# Designing a minibinder against SixA

SixA is a phosphohistidine phosphatase from Gammaproteobacteria, an enzyme that removes phosphate from histidine side chains. The site considered here lies in the C-terminal part of its sequence and takes in the end of a helix, a long loop, a strand and the tail of the chain.

Target sequence: MSLYRLFLMRHGEAGWAKDDFSRPLTGSGRRQIKISGNWMAEKSYIPSLTLCSSSARTRETQSILRRILTVASDHQAITMDSLYDSTRESIRDALVSKSSSSDILLIGHNPGLDDFVSWMCGVDSSSVDVLFNFNTGSVCVLQYALENNAITFGSGHILDSLHP

Starting binder, a helical minibinder of 92 residues: SAKAYQRLENAVTLLIIGVSNTLQDMMKERRARREAGEEAGREADEEAARRRRELRALRALLPGMTNEELEALREEMKPLLREVRRQYAAQQ

Structure prediction before any mutation:
């Protein structure tokens, strides 16, 4: 059984724009990402692959992290429309599509991130409000196992977290 | 079974982290309200009296926590207890 590591991150605080997709980070949001990025560097939480929602605020979050984190030369960053307004299912599907990689950073949105973490920890979010409670800039570090090349209910647990 | 036990441990870990995150958010929100000069909202009802009794018990067990921190802990424990009972029932 192989163990995989996942860094889940909610984008920084976002400001106003004409449409939601284009909302930029606020100054406070950028500061949140710097705090989280410095924490990840200190802990050696360095991704080998980054999956990022296509919205402005998630892309800006990824850009700030890249200036802070020293990633390997073979690191890839992939922007995925399916992670915009992400659900638990869209997050799982994105990860399964990259099932050959460990140390994946995924930058997404709530409530999909909270729902996914609860599901990975074996908690049915439809019945209970037991949530990680991502704030903007929060990071959750998960460890999980693949069963028959799939990510299944309750197959993970939290290794570490930051609430900036 | 071992899988069932592991899932319960994971759920408890999630609750502890979520309560910590909730407490941090509540402390930030309380500070923001005081800095803005706004009076802290308090609801006067029969539920408040029950909550005060429960918070006094928790404070005796968890010295060093503020009443706001203890209230967040109390509210977060309710879903955990329901989830633990749900998972235990599924194992029967």
């Amino acid at each position: 059984m192989s163990l995989y590591r996942l860094f889940l991150m909610r984008h920084g605080e976002a400001g106003w724009a004409k449409d939601d997709f284009s909302r930029p980070l606020t100054g406070s949001g950028r500061r949140q990402i710097k705090i989280s990025g410095n924490w990840m560097a200190e802990k050696s939480y360095i991704p080998s692959l980054t999956l990022c929602s296509s919205s402005a605020r998630t892309r800006e979050t990824q850009s700030i992290l890249r200036r802070i984190l020293t990633v390997a030369s073979d690191h890839q960053a992939i922007t995925m429309d399916s992670l915009y307004d992400s659900t638990r299912e869209s997050i799982r599907d994105a990860l399964v599509s990259k099932s050959s990689s460990s140390d994946i950073l995924l930058i997404g949105h709530n409530p999909g991130l909270d729902d996914f973490v609860s599901w990975m920890c074996g908690v049915d979010s439809s019945s209970v409000d037991v949530l990680f409670n991502f704030n903007t800039g929060s990071v959750c570090v998960l460890q999980y196992a693949l069963e028959n090349n799939a990510i299944t209910f309750g197959s993970g647990h939290i290794l570490d977290s930051l609430h900036p | 079974s071992a899988k069932a036990y592991q899932r319960l441990e994971n759920a408890v870990t999630l609750l502890i982290i979520g309560v910590s995150n909730t407490l941090q958010d509540m402390m930030k929100e309380r500070r923001a309200r005081r800095e803005a000069g706004e009076e802290a909202g308090r609801e006067a009802d029969e539920e408040a009296a029950r909550r005060r009794r429960e918070l006094r018990a928790l404070r005796a067990l968890l010295p060093g926590m503020t009443n706001e921190e203890l209230e967040a802990l109390r509210e977060e424990m309710k879903p955990l207890l329901r989830e633990v009972r749900r998972q235990y029932a599924a194992q029967q």

Every structure and outcome below is a computed view of the interface, and none comes from a laboratory measurement. Each round makes one or more replacements in the working design, meaning the best design so far, and is judged against it. The first working design is the starting binder, which cannot be placed on SixA with confidence. Residues numbered above 100 belong to the target, and all others to the binder.

## Along the binder's first helix

Round 1 puts phenylalanine in place of both Arg7 and Leu14, a pair expected to weaken the complex with the target. Both positions are in helix 1. Aromatic rings offer broad nonpolar surfaces, but they need somewhere to fit. Neither the starting binder nor this variant has a reliable placement, so there are no contacts to explain the decline. The working design stays as it is.

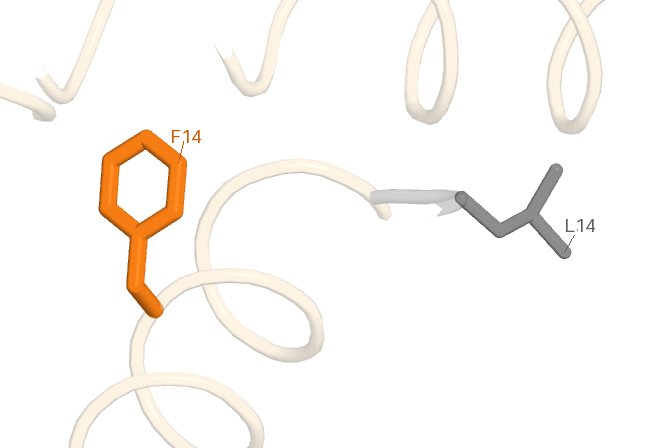
Phenylalanine in place of Leu14, with no target residue near enough to draw; close-ups show the old side chain in gray, the new one in orange and target residues in blue. In every panel, a dashed line is a polar contact in that particular model; the discussion ignores those that don't recur across predictions.

In round 2, phenylalanine in place of Leu15, with lysine in place of Glu83, leaves the binder's predicted hold on the target about as it was. Phe15, in helix 1, rests against the target's Val130, a natural nonpolar pairing, while Lys83 in helix 3 finds no lasting partner. That contact brings no clear gain, and neither replacement is kept.

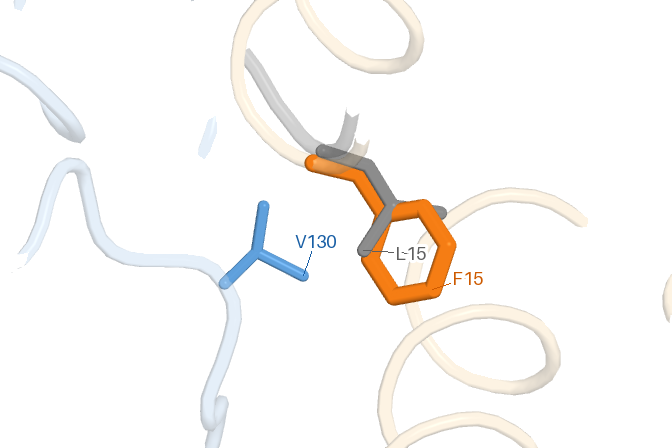
Phenylalanine in place of Leu15, shown with the target's Val130.

Round 3 tries glutamate in place of Leu15 alone, and the computed effect on binding is highly favorable. The binder now takes up a defined position, with Glu15 lying against Val130. Glutamate can offer its methylene groups to a valine while leaving its charge in water, which may suit a partly exposed spot. Phenylalanine reaches the same valine, though, so this contact hardly explains so large a gain. The Glu15 variant becomes the working design.

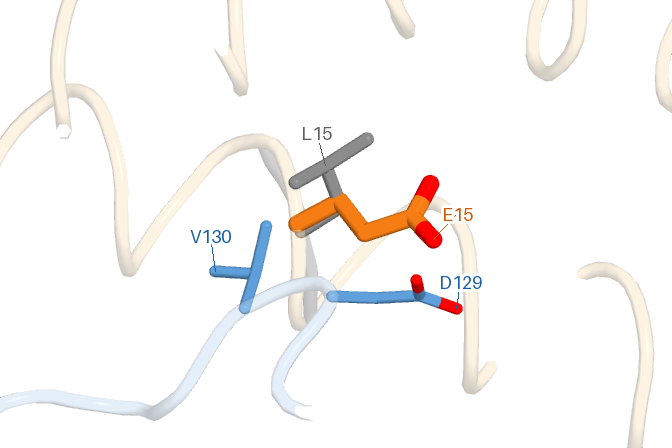
Glutamate in place of Leu15, shown with the target's Asp129 and Val130.

When round 4 puts arginine in place of Lys3 and aspartate in place of Asn21, predicted affinity for the target falls sharply. In the working design, Lys3 at the start of helix 1 only grazes Glu147. Asn21, farther along, hydrogen-bonds to the backbone of Phe132, lies against His163 and bonds to that histidine through its own backbone. The variant has no dependable placement. Aspartate has the shape of asparagine but is charged and lacks the amide's hydrogen-bond donor, which makes it the likelier cause, although the pair is tested together. Both replacements are dropped.

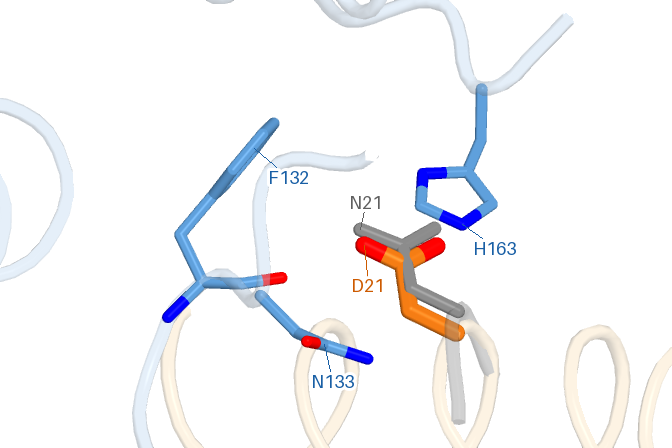
Aspartate in place of Asn21, shown with the target's Phe132, Asn133 and His163.

Against the working design, round 5's alanine in place of Glu15 and aspartate in place of Ile17 are predicted to make a much poorer binder. Glu15 loses the reach that takes it to Val130. Ile17 normally nestles against Phe132 and Ile158, a nonpolar patch where a carboxylate would give up its water and get little in return. Either change could be why the binder no longer settles on the target, and neither is carried forward.

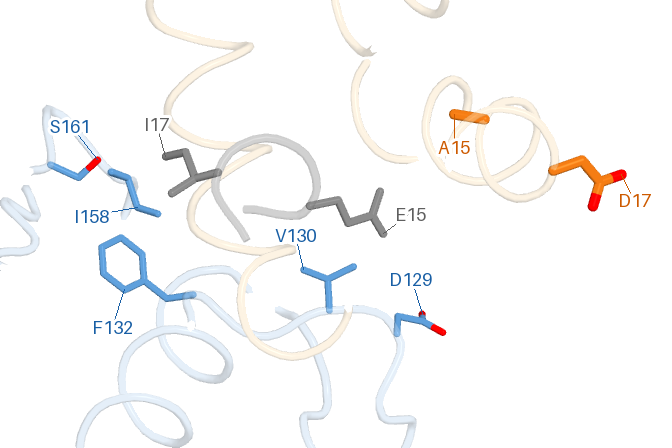
Aspartate in place of Ile17 and alanine in place of Glu15, shown with the target's Asp129, Val130, Phe132, Ile158 and Ser161.

## The target's long loop and the binder's periphery

It would seem that round 6, phenylalanine in place of Arg85, leaves predicted affinity far lower. Arg85 sits in helix 3 and makes only glancing contact with Val128 and Asp129 in the target's long loop, yet without it the binder's position becomes uncertain. A plausible reading is that a flexible, positive side chain suits the neighborhood of Asp129 and a rigid, uncharged ring does not. Arg85 stays.

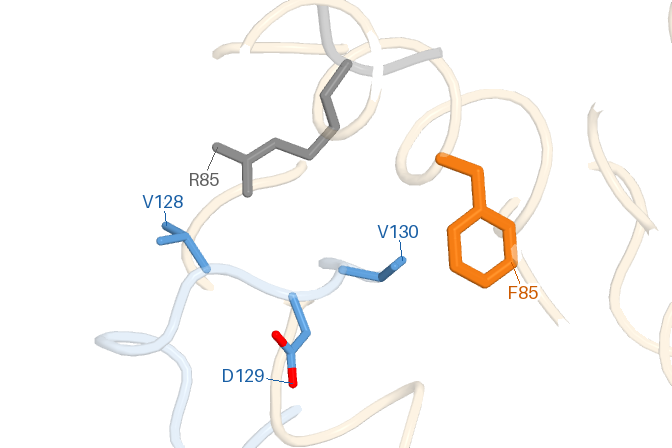
Phenylalanine in place of Arg85, shown with the target's Val128, Asp129 and Val130.

Round 7, glutamate in place of Gly18, is expected to weaken the complex greatly. At Gly18, helix 1 skims past Val130, Leu131, Phe132 and Asn133. Having no side chain, glycine lets a helix come very close to another surface, and there is probably no room here for glutamate. No convincing complex emerges, and the working design keeps its glycine.

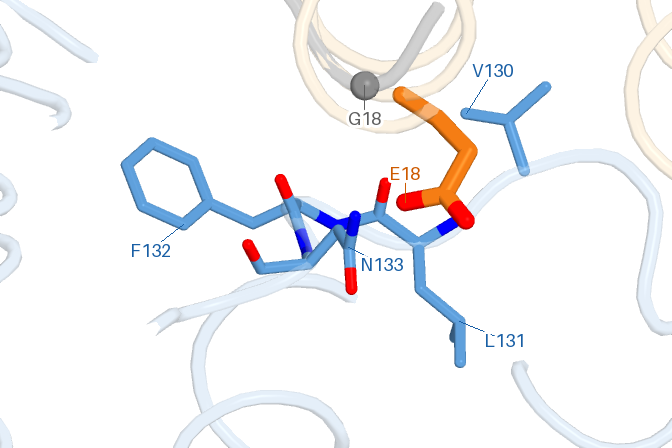
Glutamate in place of Gly18, shown with the target's loop from Val130 to Asn133.

In round 8, glutamate in place of Met27 leaves the modelled hold on the target essentially unchanged. Neither side chain at this helix 1 position engages SixA consistently, which may be why the added charge is tolerated. Elsewhere, Asn10 gains a hydrogen bond to the backbone of Cys121, with no evident benefit. The replacement is not adopted.

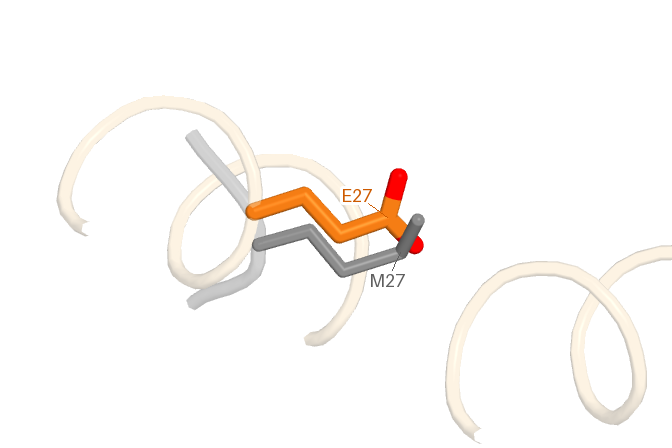
Glutamate in place of Met27, with no target residue near enough to draw.

Round 9 places arginine where Tyr5 is, and its predicted effect on binding is neutral. Position 5, early in helix 1, stays clear of the target with either residue, but other contacts shift. Arg7 meets Gly122, Asn10 bonds to the Cys121 backbone, and Leu14 trades Ser118 for Ile158, while Asn21 loses its hydrogen bonds to Phe132 and His163. The gains and losses appear to balance, and Tyr5 remains.

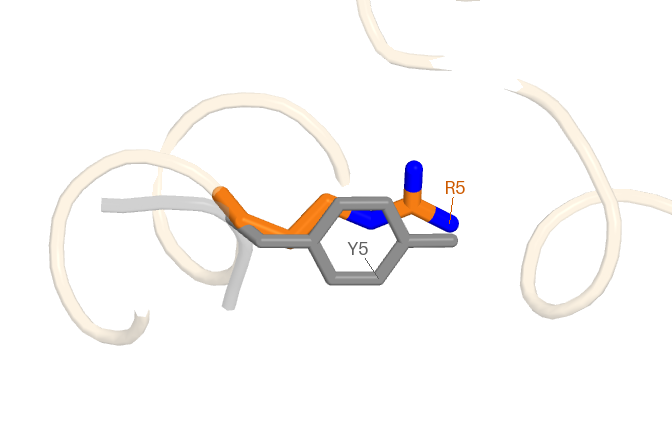
Arginine in place of Tyr5, with no target residue near enough to draw.

When round 10 puts alanine in place of Leu61, computed affinity holds roughly level. This helix 2 position has no persistent contact with SixA before or after, so trimming it takes nothing obvious from the interface. The working design is unchanged.

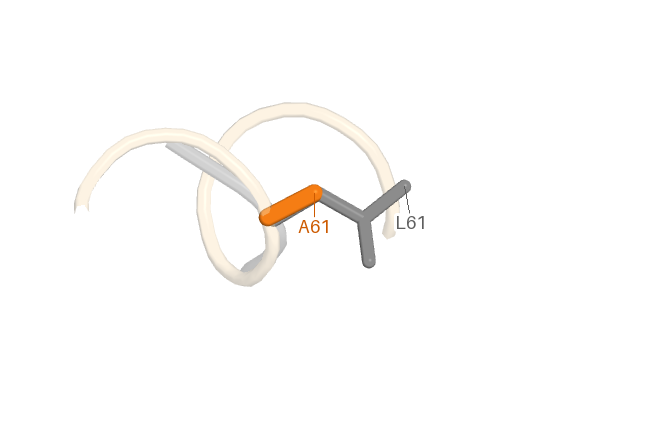
Alanine in place of Leu61, with no target residue near enough to draw.

## The polar contacts on either side of the nonpolar patch

Against the working design, round 11's glutamine in place of Asn21 and aspartate in place of Gln24 are predicted to give a far poorer binder. Gln21 still lies against His163 but makes neither of the hydrogen bonds that Asn21 makes. Gln24 touches His163 and bonds to its backbone, whereas the shorter Asp24 loses touch with the target. The damage spreads: Thr22 and Asp25 both lose their bonds to Asn133, and Leu14 leaves Ser118, though Asn10 picks up the Cys121 backbone. This polar cluster seems sensitive to side-chain length and chemistry, but the blame cannot be divided between the replacements. Both are discarded.

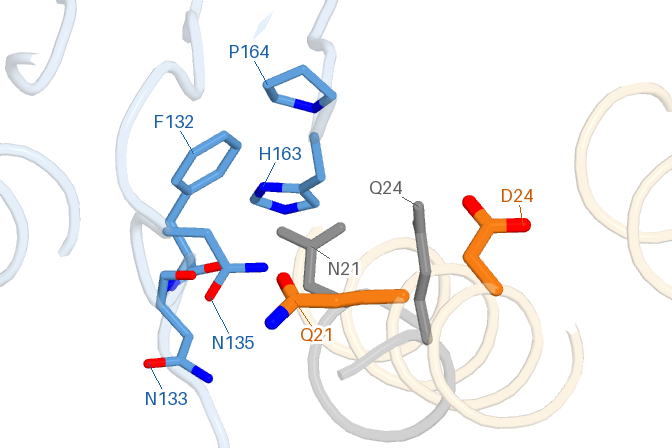
Glutamine in place of Asn21 and aspartate in place of Gln24, shown with the target's Phe132, Asn133, Asn135, His163 and Pro164.

Round 12, with arginine in place of Lys3 and lysine in place of Asp25, would seem to leave predicted affinity about where it was. Arg3 hydrogen-bonds to the backbone of Phe153, where Lys3 merely brushes Glu147. Asp25 bonds to Asn133, Asn135 and His163, and of these partners Lys25 keeps only Asn135. Asn10, Thr13 and Leu14 gain contacts with Cys121, Ile158 and Val130 respectively, while Leu14 loses Ser118, Glu15 loses Val130 and Asn21 loses Phe132. Neither replacement is kept. Because Arg3 is tolerated here, suspicion for round 4 falls more firmly on Asp21.

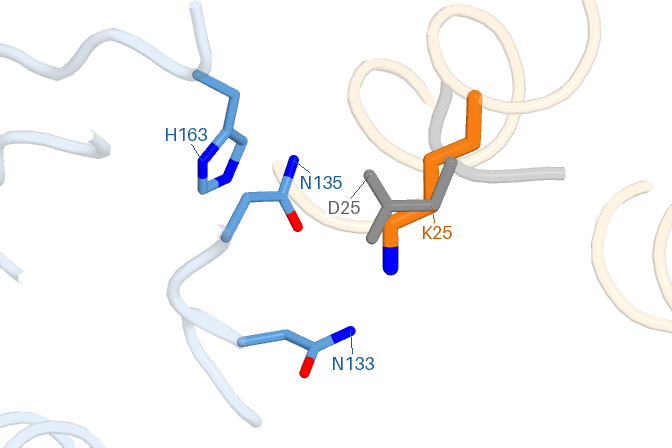
Lysine in place of Asp25, shown with the target's Asn133, Asn135 and His163.

Round 13, asparagine in place of Arg7, is expected to leave the complex much as it is. Arg7 lightly touches Cys121, Phe153 and Gly154, and Asn7 is just as loosely associated with Cys121, Gly122 and Gly154. This part of helix 1 evidently accepts a shorter, uncharged polar residue, but nothing is gained, so Arg7 stays.

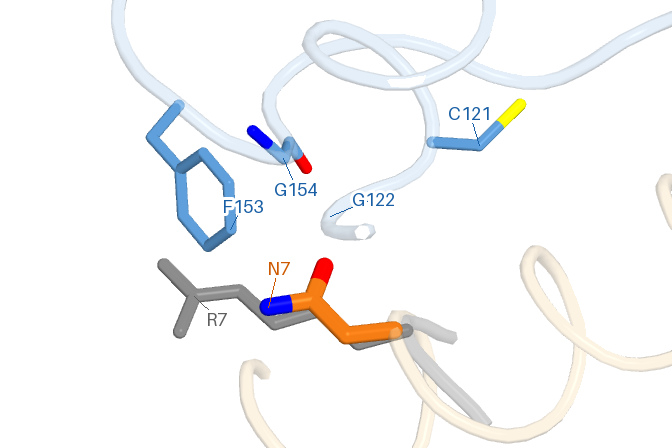
Asparagine in place of Arg7, shown with the target's Cys121, Gly122, Phe153 and Gly154.

In round 14, serine in place of Gln6 leaves the predicted hold on the target about the same. Gln6 just reaches His157 on the target's strand, and the smaller serine does not. Its neighbors may compensate: Arg7 bonds to the Phe153 backbone and leans on Gly154, and Asn10 bonds to His157, while Glu15 slips off Val130. The working design retains Gln6.

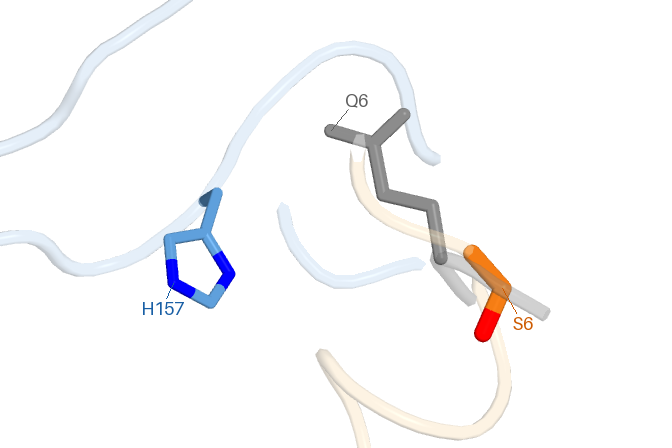
Serine in place of Gln6, shown with the target's His157.

## Around Asp129 and Val130

Round 15 combines aspartate in place of Glu15 with leucine in place of Arg74, and the computed effect on binding is strongly unfavorable. Glu15 rests on Val130, Arg74 in helix 3 has no regular target partner, and the variant cannot be placed reliably. Aspartate keeps the charge but offers less nonpolar surface and favors helices less than glutamate, which could matter. An indirect effect of Leu74 is also possible. Both replacements are set aside.

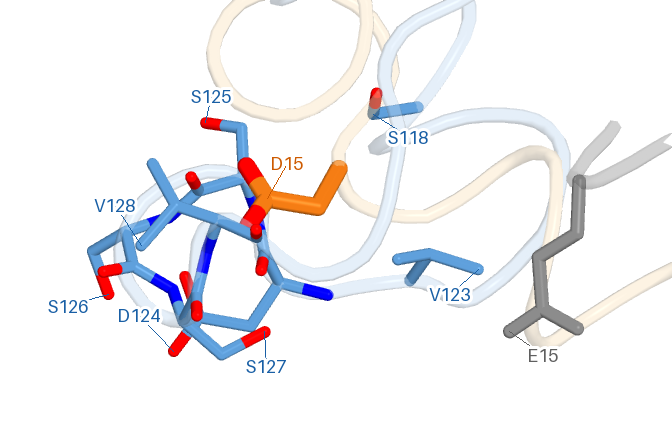
Aspartate in place of Glu15, shown with the target's Ser118 and the stretch from Val123 to Val128.

When round 16 puts proline in place of Gly18, predicted affinity drops steeply. The close approach to the loop from Val130 to Asn133 gives way to an uncertain placement. Proline adds bulk and also interrupts a helix's backbone hydrogen bonds. Together with round 7, this suggests that position 18 has very little space to spare, and glycine stays.

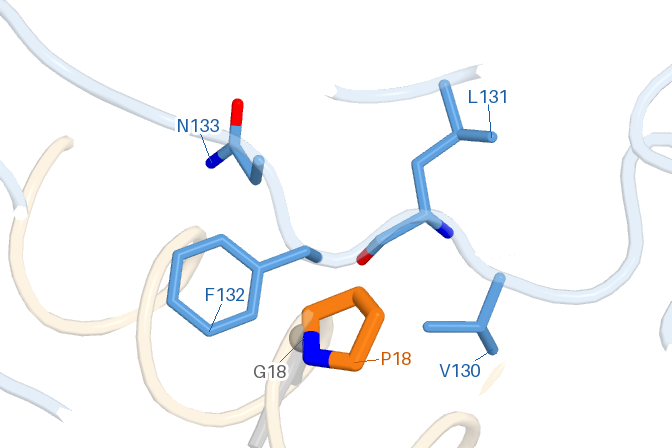
Proline in place of Gly18, shown with the target's loop from Val130 to Asn133.

Against the working design, round 17's leucine in place of Glu15 and alanine in place of Arg50 are predicted to make a better binder. Leu15 lies against Asp129, where Glu15 lies against Val130, and Leu14 moves from Ser118 to take over the valine. Arg7 meets Gly122 and Asn10 bonds to the Cys121 backbone, while Asn21 gives up its hydrogen bonds to Phe132 and His163. Removing a negative charge near Asp129 may help, but leucine is simply the starting residue restored, so it cannot be the whole story. Position 50, in helix 2, makes no sustained target contact with either residue. Both replacements enter the working design.

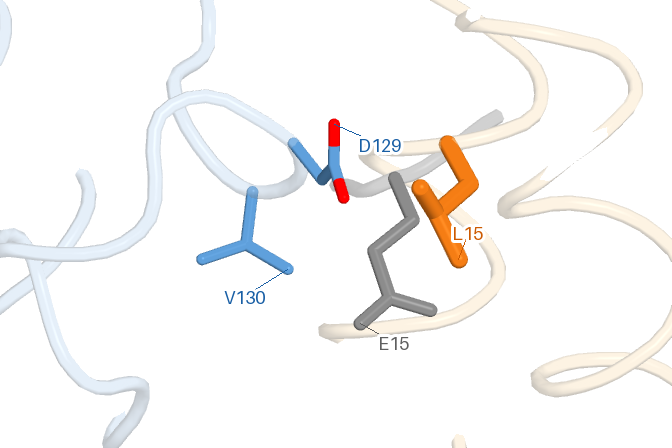
Leucine in place of Glu15, shown with the target's Asp129 and Val130.

It would seem that round 18, valine in place of Ala11 and tryptophan in place of Arg85, leaves predicted affinity much lower. Ala11 in helix 1 sits just within reach of Val123, where a branched side chain might crowd the fit. Arg85 by now forms a salt bridge with Asp129 and a hydrogen bond to the Val128 backbone, and tryptophan cannot supply that charge. The binder loses its defined position, echoing round 6, though Val11 may contribute. Neither replacement is kept.

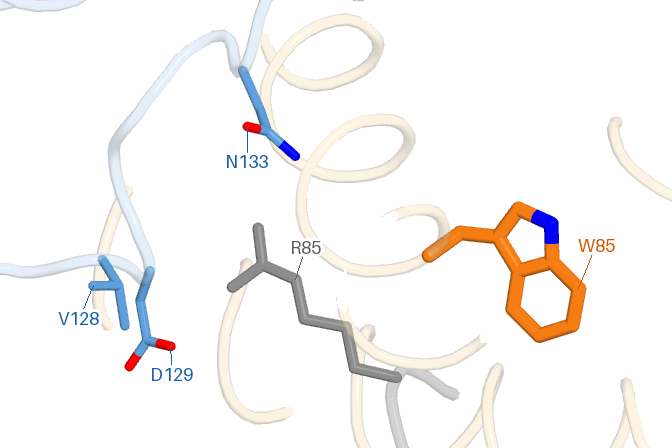
Tryptophan in place of Arg85, shown with the target's Val128, Asp129 and Asn133.

## The interface as a whole

The best design overall is the one from round 17: SAKAYQRLENAVTLLIIGVSNTLQDMMKERRARREAGEEAGREADEEAAARRRELRALRALLPGMTNEELEALREEMKPLLREVRRQYAAQQ

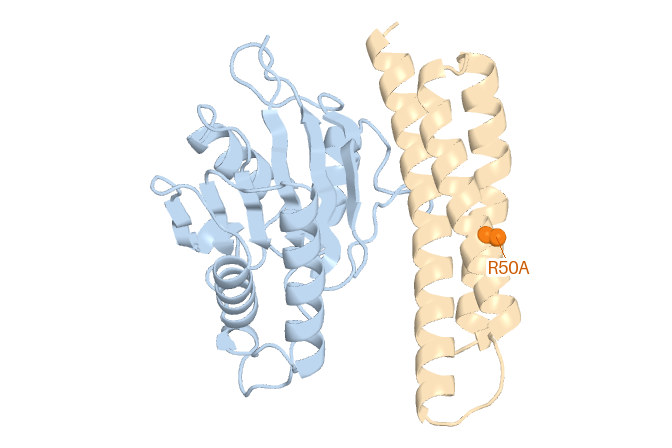
The whole final complex, with the target in pale blue, the binder in pale orange and side chains that differ from the start as orange spheres.

This design has a confidently modelled interface and is predicted to bind far better than the starting binder. Since position 15 has returned to leucine, the only net change is alanine in place of Arg50. The contacts do not explain its effect, which may be indirect, through the binder's own helices.

The predictions favor a helix laid across SixA with a nonpolar center and polar ends. Leu14 and Ile17 cover Phe132 and Ile158, and Leu14 also reaches Cys121 and Val130. Beside them, Gly18 appears to need its small size, and position 15 can work with leucine or glutamate, depending on the rest of the binder. At one end, Asn10 bonds to the backbone of Cys121 and Gly156, and Lys3 pairs with Glu147, while positions 6 and 7 accept smaller polar residues. At the other, Asn21, Gln24 and Asp25 gather around His163, and Lys28 bonds to the Pro164 backbone. Helix 2 adds a hydrogen bond from Arg59 to the Ile158 backbone. Helix 3 meets Asp129 with Leu81 and with the positive charges of Arg82 and Arg85.

The predictions argue against glutamate or proline at position 18 and an aromatic ring in place of Arg85. Less certainly, because these are tested only in pairs, they also disfavor a charge at position 17, a short side chain at position 15, and altering the amides at positions 21 and 24.